# Designing a minibinder for a MobA/MobL protein

The target is a MobA/MobL domain-containing protein from the Terrabacteria group of bacteria, and the sequence used may be just one domain of it.

Target sequence: MALFHLSVTQTKRSAGQSAIASAAYRAGERLYSEYYGEYSDYTRKGGVICSDILLPSHAPPEYADRQTLWNAVEKAERGKNAQLAYSFDIALQNEFSLEENIALARRFLLENFVSRGMVVDFAVHQPDWEDGGIPNPHFHVLCPIRPHRAGR

The 90-residue starting minibinder: DKKKKKKKKKLRELLLRVLTNQFDEILHLIGLLFFGDDDDDDDDEKLKKEIKYPGGIKIEYFLDRKKSTLQVRIEMDDDDDDEDDKEKKQ

The two are predicted to dock like this:
Amino acid sequence: MALFHLSVTQTKRSAGQSAIASAAYRAGERLYSEYYGEYSDYTRKGGVICSDILLPSHAPPEYADRQTLWNAVEKAERGKNAQLAYSFDIALQNEFSLEENIALARRFLLENFVSRGMVVDFAVHQPDWEDGGIPNPHFHVLCPIRPHRAGR
Amino acid sequence: DKKKKKKKKKLRELLLRVLTNQFDEILHLIGLLFFGDDDDDDDDEKLKKEIKYPGGIKIEYFLDRKKSTLQVRIEMDDDDDDEDDKEKKQ
């Protein structure tokens, strides 16, 4: 039986993707992109249970603000072909309580991502539960590709 | 129900332990996927790797360079069950 599934992809500017738009969609928020000069507004999106940003101890504390973090990432990455973020999708098991799944996900992210100096922006989604479908909670992680500077 | 909860909690802790032990390999494969140079061999566009652990746990890695995706699946052998449509008569 399957216990766990993780899928990793990349957010790339060349694929028409925006780090601000991706973060706004995942969190169900309204964020301003300095690179594009426009808002991405997903505050009407349903199915977002929670979101949070986890920072390693050496990261600038202002990166706890989602708009600040992702504008800094987009500003630092130049060019039309910039690779902006790793995107991790994790399927949660329906039979665990939501609270237990969130705690598991936090432990996984702290022990494996943040401990290595990575900045993590995650969101927990439960889309389509109102459409009569079986709930399928997903854990979405967006992580800047540059988790640390050279020499660290 | 209580027995089922306890079994799932044990599986979660085992899952975390296995993922932590394999996270360096996950990062290595991410590096190959996004920064690897494969000009010498094209049959690596899709790659499958499997690692088995005691207790019937296995990890499968699926790398697809065309889609720029890595998938990691952790499975448990059905040595005592999730097959209820087979008559696993005792």

The site includes the target's first strand, from L3 to Q10, the nearby Y86 and F88, a loop bearing E95 and F96, and a helical face from E100 to R116. The binder meets it with its first helix and third strand. All structures and binding effects here are computed, and only experiments could confirm them.

1. What does K8N/L15Q/L70E do to the starting design? Binder K8 rests against target E95 and F96, L15 against target F4, and L70 pairs with target V8 through its backbone while also packing against it. Predicted affinity falls sharply, and no reliable bound structure emerges. Putting polar side chains in place of two interface leucines is a likely cause, though the substitutions cannot be judged separately.

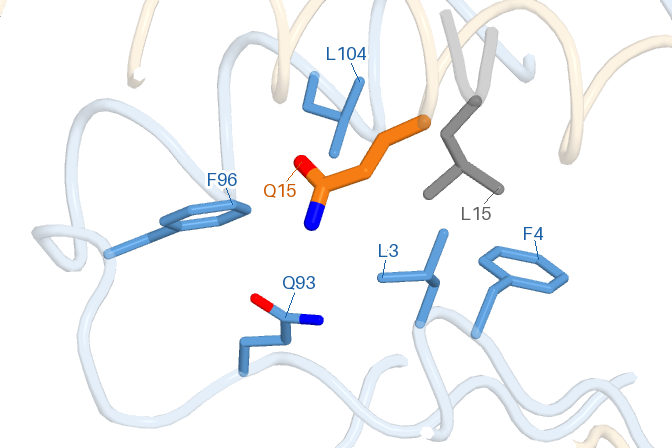
L15Q, laid onto the starting pose near target L3, F4, F96 and L104, with the old side chain gray, the new one orange and target residues blue. Only one of the repeated predictions is pictured each time, with dashes for its possible hydrogen bonds; the discussion ignores those that don't recur across predictions.

2. How does L16I/F23Y/E75D/D82E compare with the start? Binder L16 touches target L104, R107 and F108, and F23 sits among target F108, N112, F113 and R116. Binder E75 grazes the target's first residues, while D82 makes no lasting contact. Predicted affinity decreases. Y23 keeps its neighbors and adds a hydrogen bond to the backbone of target N112, but binder T20 loses its own bond to that residue. I16 reaches only target L104, suggesting that a chain branched closer to the backbone fits this spot less well.

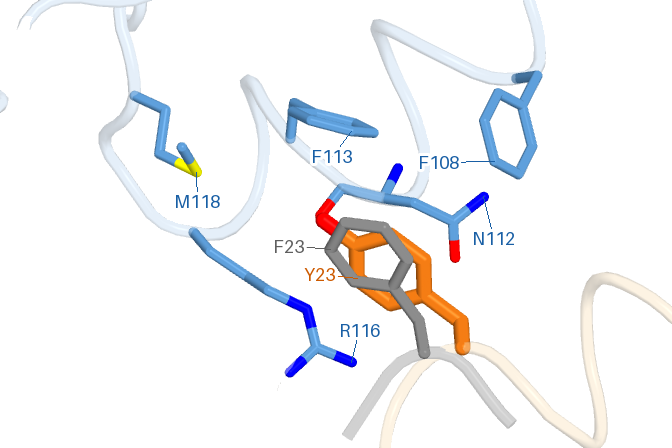
F23Y beside target F108, N112, F113 and R116.

3. What about I30V/S68G/L70Y/E75I? Binder I30 lies against target V8, Y86 and F88, L70 pairs with target V8, and S68 and E75 only skim the target's strand. The set is predicted to be very harmful. Y70 preserves the pairing, but the shorter V30 no longer reaches target F88. Farther away, binder E13, L16 and T20 lose contacts with target R107, F108 and N112, respectively, which may mean that the whole helix sits less snugly.

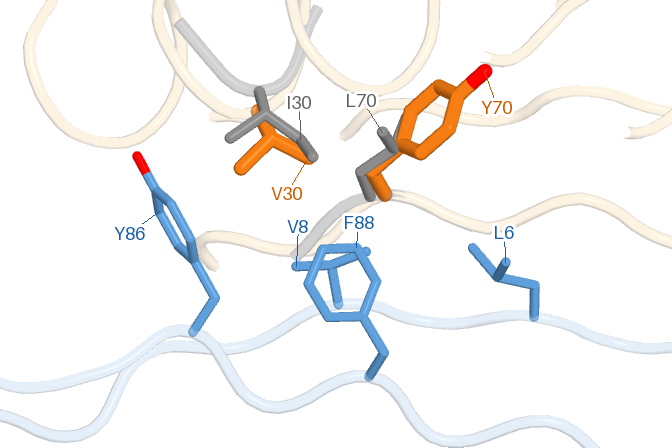
I30V and L70Y with target L6, V8, Y86 and F88.

4. Does T20K/Q71N/R73F change the picture? Binder T20 hydrogen-bonds to target N112, Q71 both bonds to and leans on target H5, and R73 hardly touches target F4 and H5. Predicted affinity rises, and this design becomes the running best. N71 retains the hydrogen bond, F73 now packs against target H5, and K20 gives up the bond to target N112. An aromatic ring is a good partner for histidine, so F73 may be the source of the gain, but it is never tested alone.

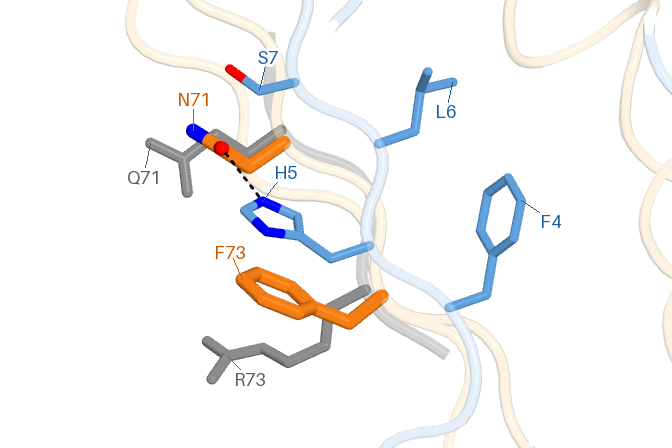
Q71N and R73F along target F4, H5, L6 and S7.

5. How does the running best respond to K8P/R12I/D24N/F35H? Binder K8 contacts target E95 and F96, and R12 lies on target F96 and forms a salt bridge with E100. Binder D24 bridges to target R116, while F35 touches target Y86 and I145. Predicted affinity hardly moves, so the running best stays. Both salt bridges go, P8 keeps only target F96, and H35 has no steady partner. However, I12 adds packing against target L104 and N24 hydrogen-bonds to target R116, which perhaps offsets the losses.

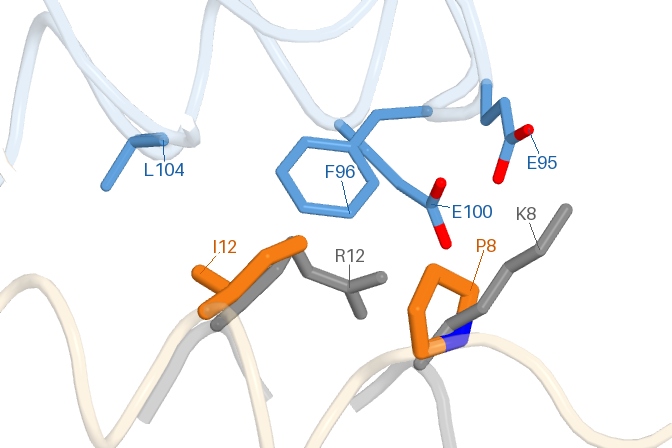
R12I and K8P near target E95, F96, E100 and L104.

6. What follows from L11R/T69I/I74V/E75D? Binder L11 touches target L3 and F96, and I74 pairs with the backbone of target L3 and F4 while packing on F4. Binder T69 and E75 only brush the target's strand. Predicted affinity increases, making this the new running best. R11 forms a salt bridge with target E95, I69 and D75 settle against target T9 and A2, and V74 keeps the old contacts. Binder R12, L15 and F73 also gain packing, although M76 loses its backbone bond to target M1. The new charge pair may help, as may isoleucine's preference for strands.

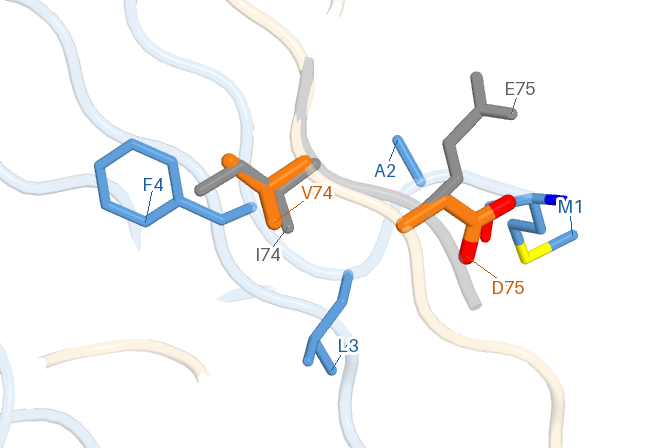
I74V and E75D opposite target M1, A2, L3 and F4.

7. Does G55N/Y61F/S68K matter? Binder G55, in a loop, and Y61, in the second strand, have no steady contact with the target, and S68 just grazes target V8 and T9. The substitutions are predicted to be harmless, with no clear gain, and are not kept. None creates a new contact, which probably explains the indifference.

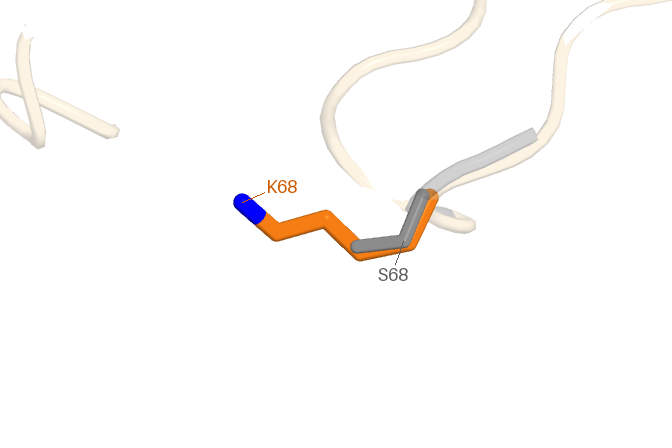
S68K, with no target residue close enough to be drawn.

8. What happens with D24E/L27K/F34Y/S68R? Binder D24 and L27 meet target R116, through a salt bridge and packing respectively. Binder F34 rests on target T9, Q10 and Y86, with S68 at the fringe. Predicted affinity drops steeply, and the model cannot place the binder with confidence. A lysine at binder position 27 could repel target R116, though the other substitutions may share the blame.

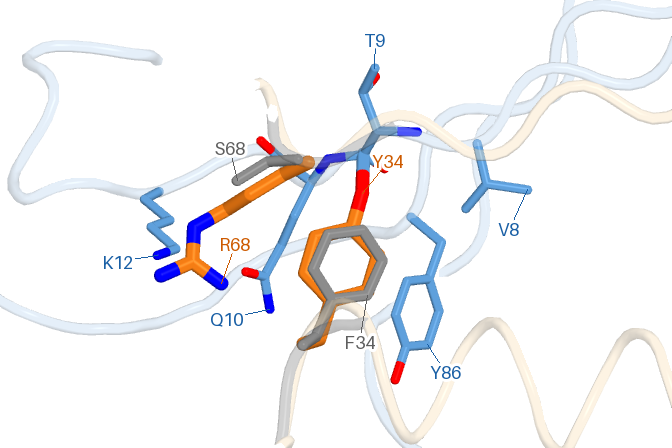
F34Y and S68R near target V8, T9, Q10, K12 and Y86.

9. And S68K/D78A/K89I? Binder S68 lies at the edge of the site by target V8 and T9, while the loop residues D78 and K89 have no regular target partner. Predicted affinity is essentially unchanged, and the running best stands. The new side chains engage the target no more than the old ones, echoing design 7.

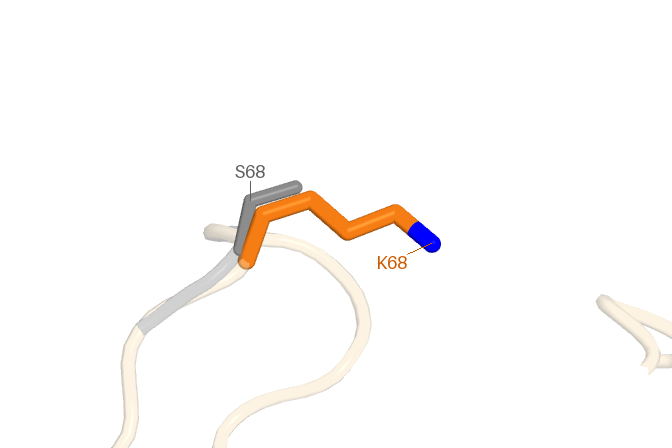
S68K, shown without target residues because none lies near enough.

10. Where does K5E/E25K/F35H lead? Binder K5 and E25 make no lasting target contact, and in the running best F35 leans on target Q83. Predicted affinity stays about level, so nothing is carried forward. H35 hydrogen-bonds to target Q83 and Y86, and binder F34 picks up target V8, but E5 brings a negative charge close to target E100. These effects may cancel, or each may simply be small.

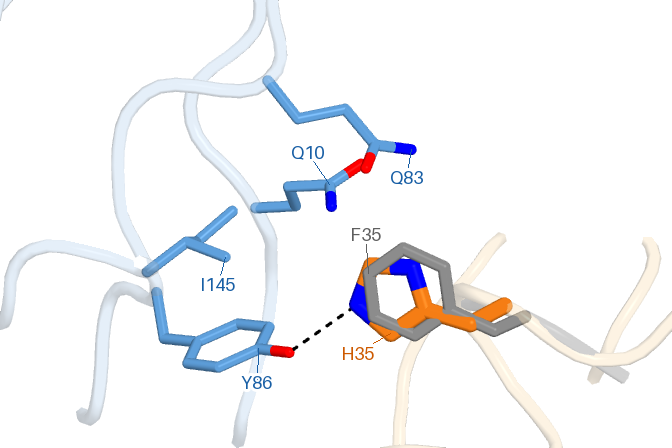
F35H among target Q10, Q83, Y86 and I145.

11. What is the effect of K8V/E13D/D75H? Binder K8 hydrogen-bonds to the backbone of target E95 and packs against E95 and F96. Binder E13 forms a salt bridge with target R107, and D75 touches target A2. This combination is predicted to be harmless but no improvement, and is set aside. The new valine keeps target F96, D13 keeps the bridge and H75 keeps target A2. That continuity may be enough, despite the lost hydrogen bond and binder R12 now lying near the like-charged target R107.

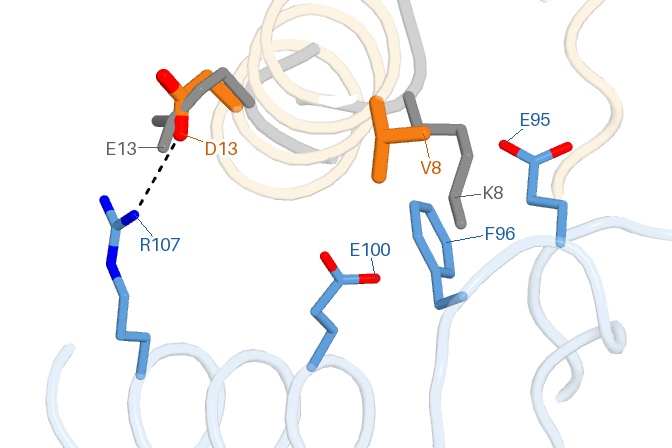
K8V and E13D with target E95, F96, E100 and R107.

12. How does K20F/F23Y/D24E/I69L fare? Binder K20 skims target E111 and N112, F23 nestles between target F108 and R116, D24 bridges to target R116, and I69 touches target T9. Predicted affinity decreases greatly, with no trustworthy complex to inspect. Three of the substitutions cluster on one stretch of the binder's helix and each adds bulk, so crowding against the target's helix is plausible.

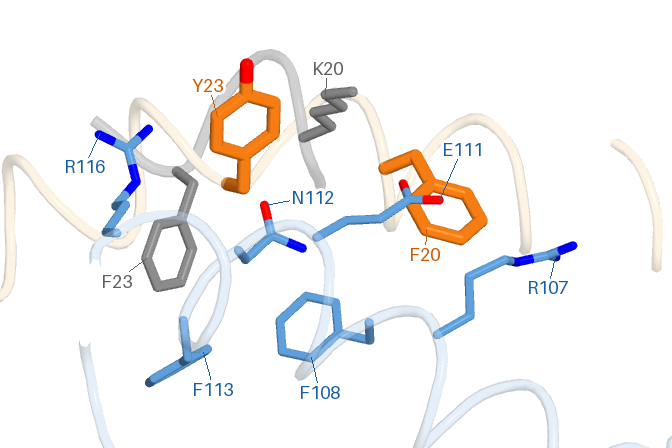
F23Y and K20F facing target F108, E111, N112, F113 and R116.

13. What does R12K/K20T/I30L bring? Binder R12 packs against target F96, E100 and L104 and forms a salt bridge with E100. Binder K20 has little contact, and I30 sits on target V8, Y86 and F88. Predicted affinity falls. T20 regains its hydrogen bond to target N112 and L30 keeps the same partners, but K12 holds only target F96. Binder L15 and L70 also lose packing against target L104 and V8. Since isoleucine at position 12 is tolerated in design 5, lost packing seems a better explanation than the lost bridge alone.

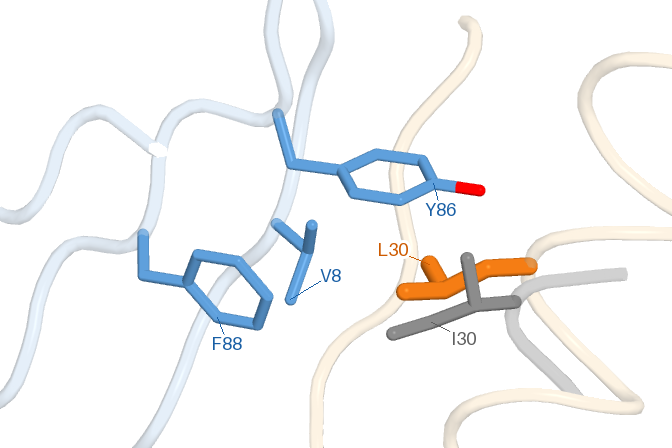
I30L against target V8, Y86 and F88.

14. What comes of L19V/F23M/I26Y/D75V? Binder L19 spans target F4 and F108, and F23 also touches target F108, along with N112, F113 and R116. Binder I26 rests on target L6, and D75 on target A2. The changes are predicted to be severely harmful, leaving the binding arrangement uncertain. Shortening one side chain, removing a ring from another and enlarging a third probably spoils the fit of the hydrophobic core.

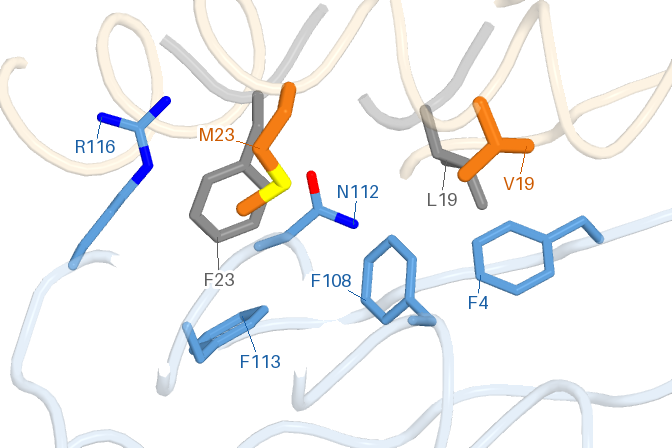
L19V and F23M near target F4, F108, N112, F113 and R116.

15. How about F23Y/F35I/N71R? Binder F23 occupies its niche beside target F108 and F113, F35 touches target Q83, and N71 hydrogen-bonds to target H5. Predicted affinity falls a long way, and no dependable pose is found. Every design with Y23 does worse, hinting that the hydroxyl is unwelcome. Still, tyrosine fits there in design 2, so the branched I35 or the long, charged R71 may matter as much.

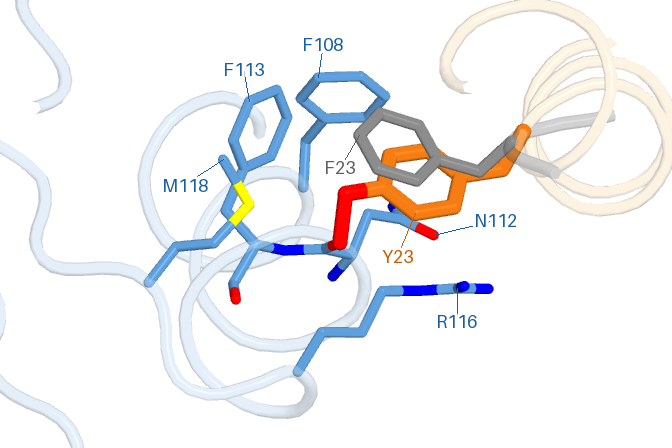
F23Y with target F108, N112, F113, R116 and M118.

16. What does E13S/F35L/L70K do? Binder E13 bridges to target R107, F35 touches target Q83, and L70 pairs with and packs against target V8. Predicted affinity decreases sharply, again without a convincing complex. Serine cannot form the salt bridge, and lysine would put a charge beside a hydrophobic valine. The parallel with L70E in design 1 suggests that this position dislikes either charge, though neither substitution is tested alone.

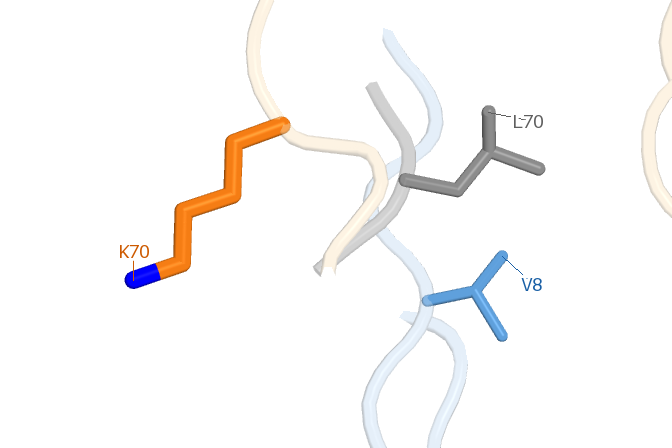
L70K, laid onto the running best's pose next to target V8.

The best design overall is design 6, which also carries the substitutions of design 4 and so differs from the start by L11R/T20K/T69I/Q71N/R73F/I74V/E75D. Its predicted affinity is far higher than the starting design's, and its interface is modelled with confidence.

Final sequence: DKKKKKKKKKRRELLLRVLKNQFDEILHLIGLLFFGDDDDDDDDEKLKKEIKYPGGIKIEYFLDRKKSILNVFVDMDDDDDDEDDKEKKQ

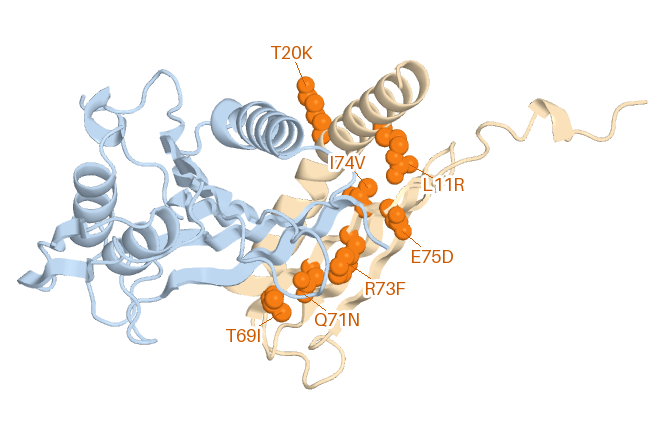
The final complex, with the target pale blue, the binder pale orange and side chains that differ from the start as orange spheres.

So what does this target want? The predictions favor a hydrophobic helix face, with binder L15, L16, L19 and F23 covering target F4, L104, F108 and F113, and binder I26, I30 and F34 covering target L6, V8, Y86 and F88. Alongside it, they favor a strand that pairs with the target's first strand through nonpolar residues at binder positions 70, 72 and 74. The best design adds an aromatic ring at 73 against target H5 and isoleucine at 69 against target T9.

Around this core, the predictions favor complementary charges: binder R11 and R12 facing target E95 and E100, and acidic residues at 13 and 24 facing target R107 and R116. Some of these look replaceable, and binder position 8 and the loops away from the target appear permissive.

The things to avoid are polar or charged side chains at binder positions 15 and 70, a positive charge at 27, and changes of size or shape at 16, 19, 23, 26 and 30. Because the substitutions always come in groups, these warnings are inferences about individual positions.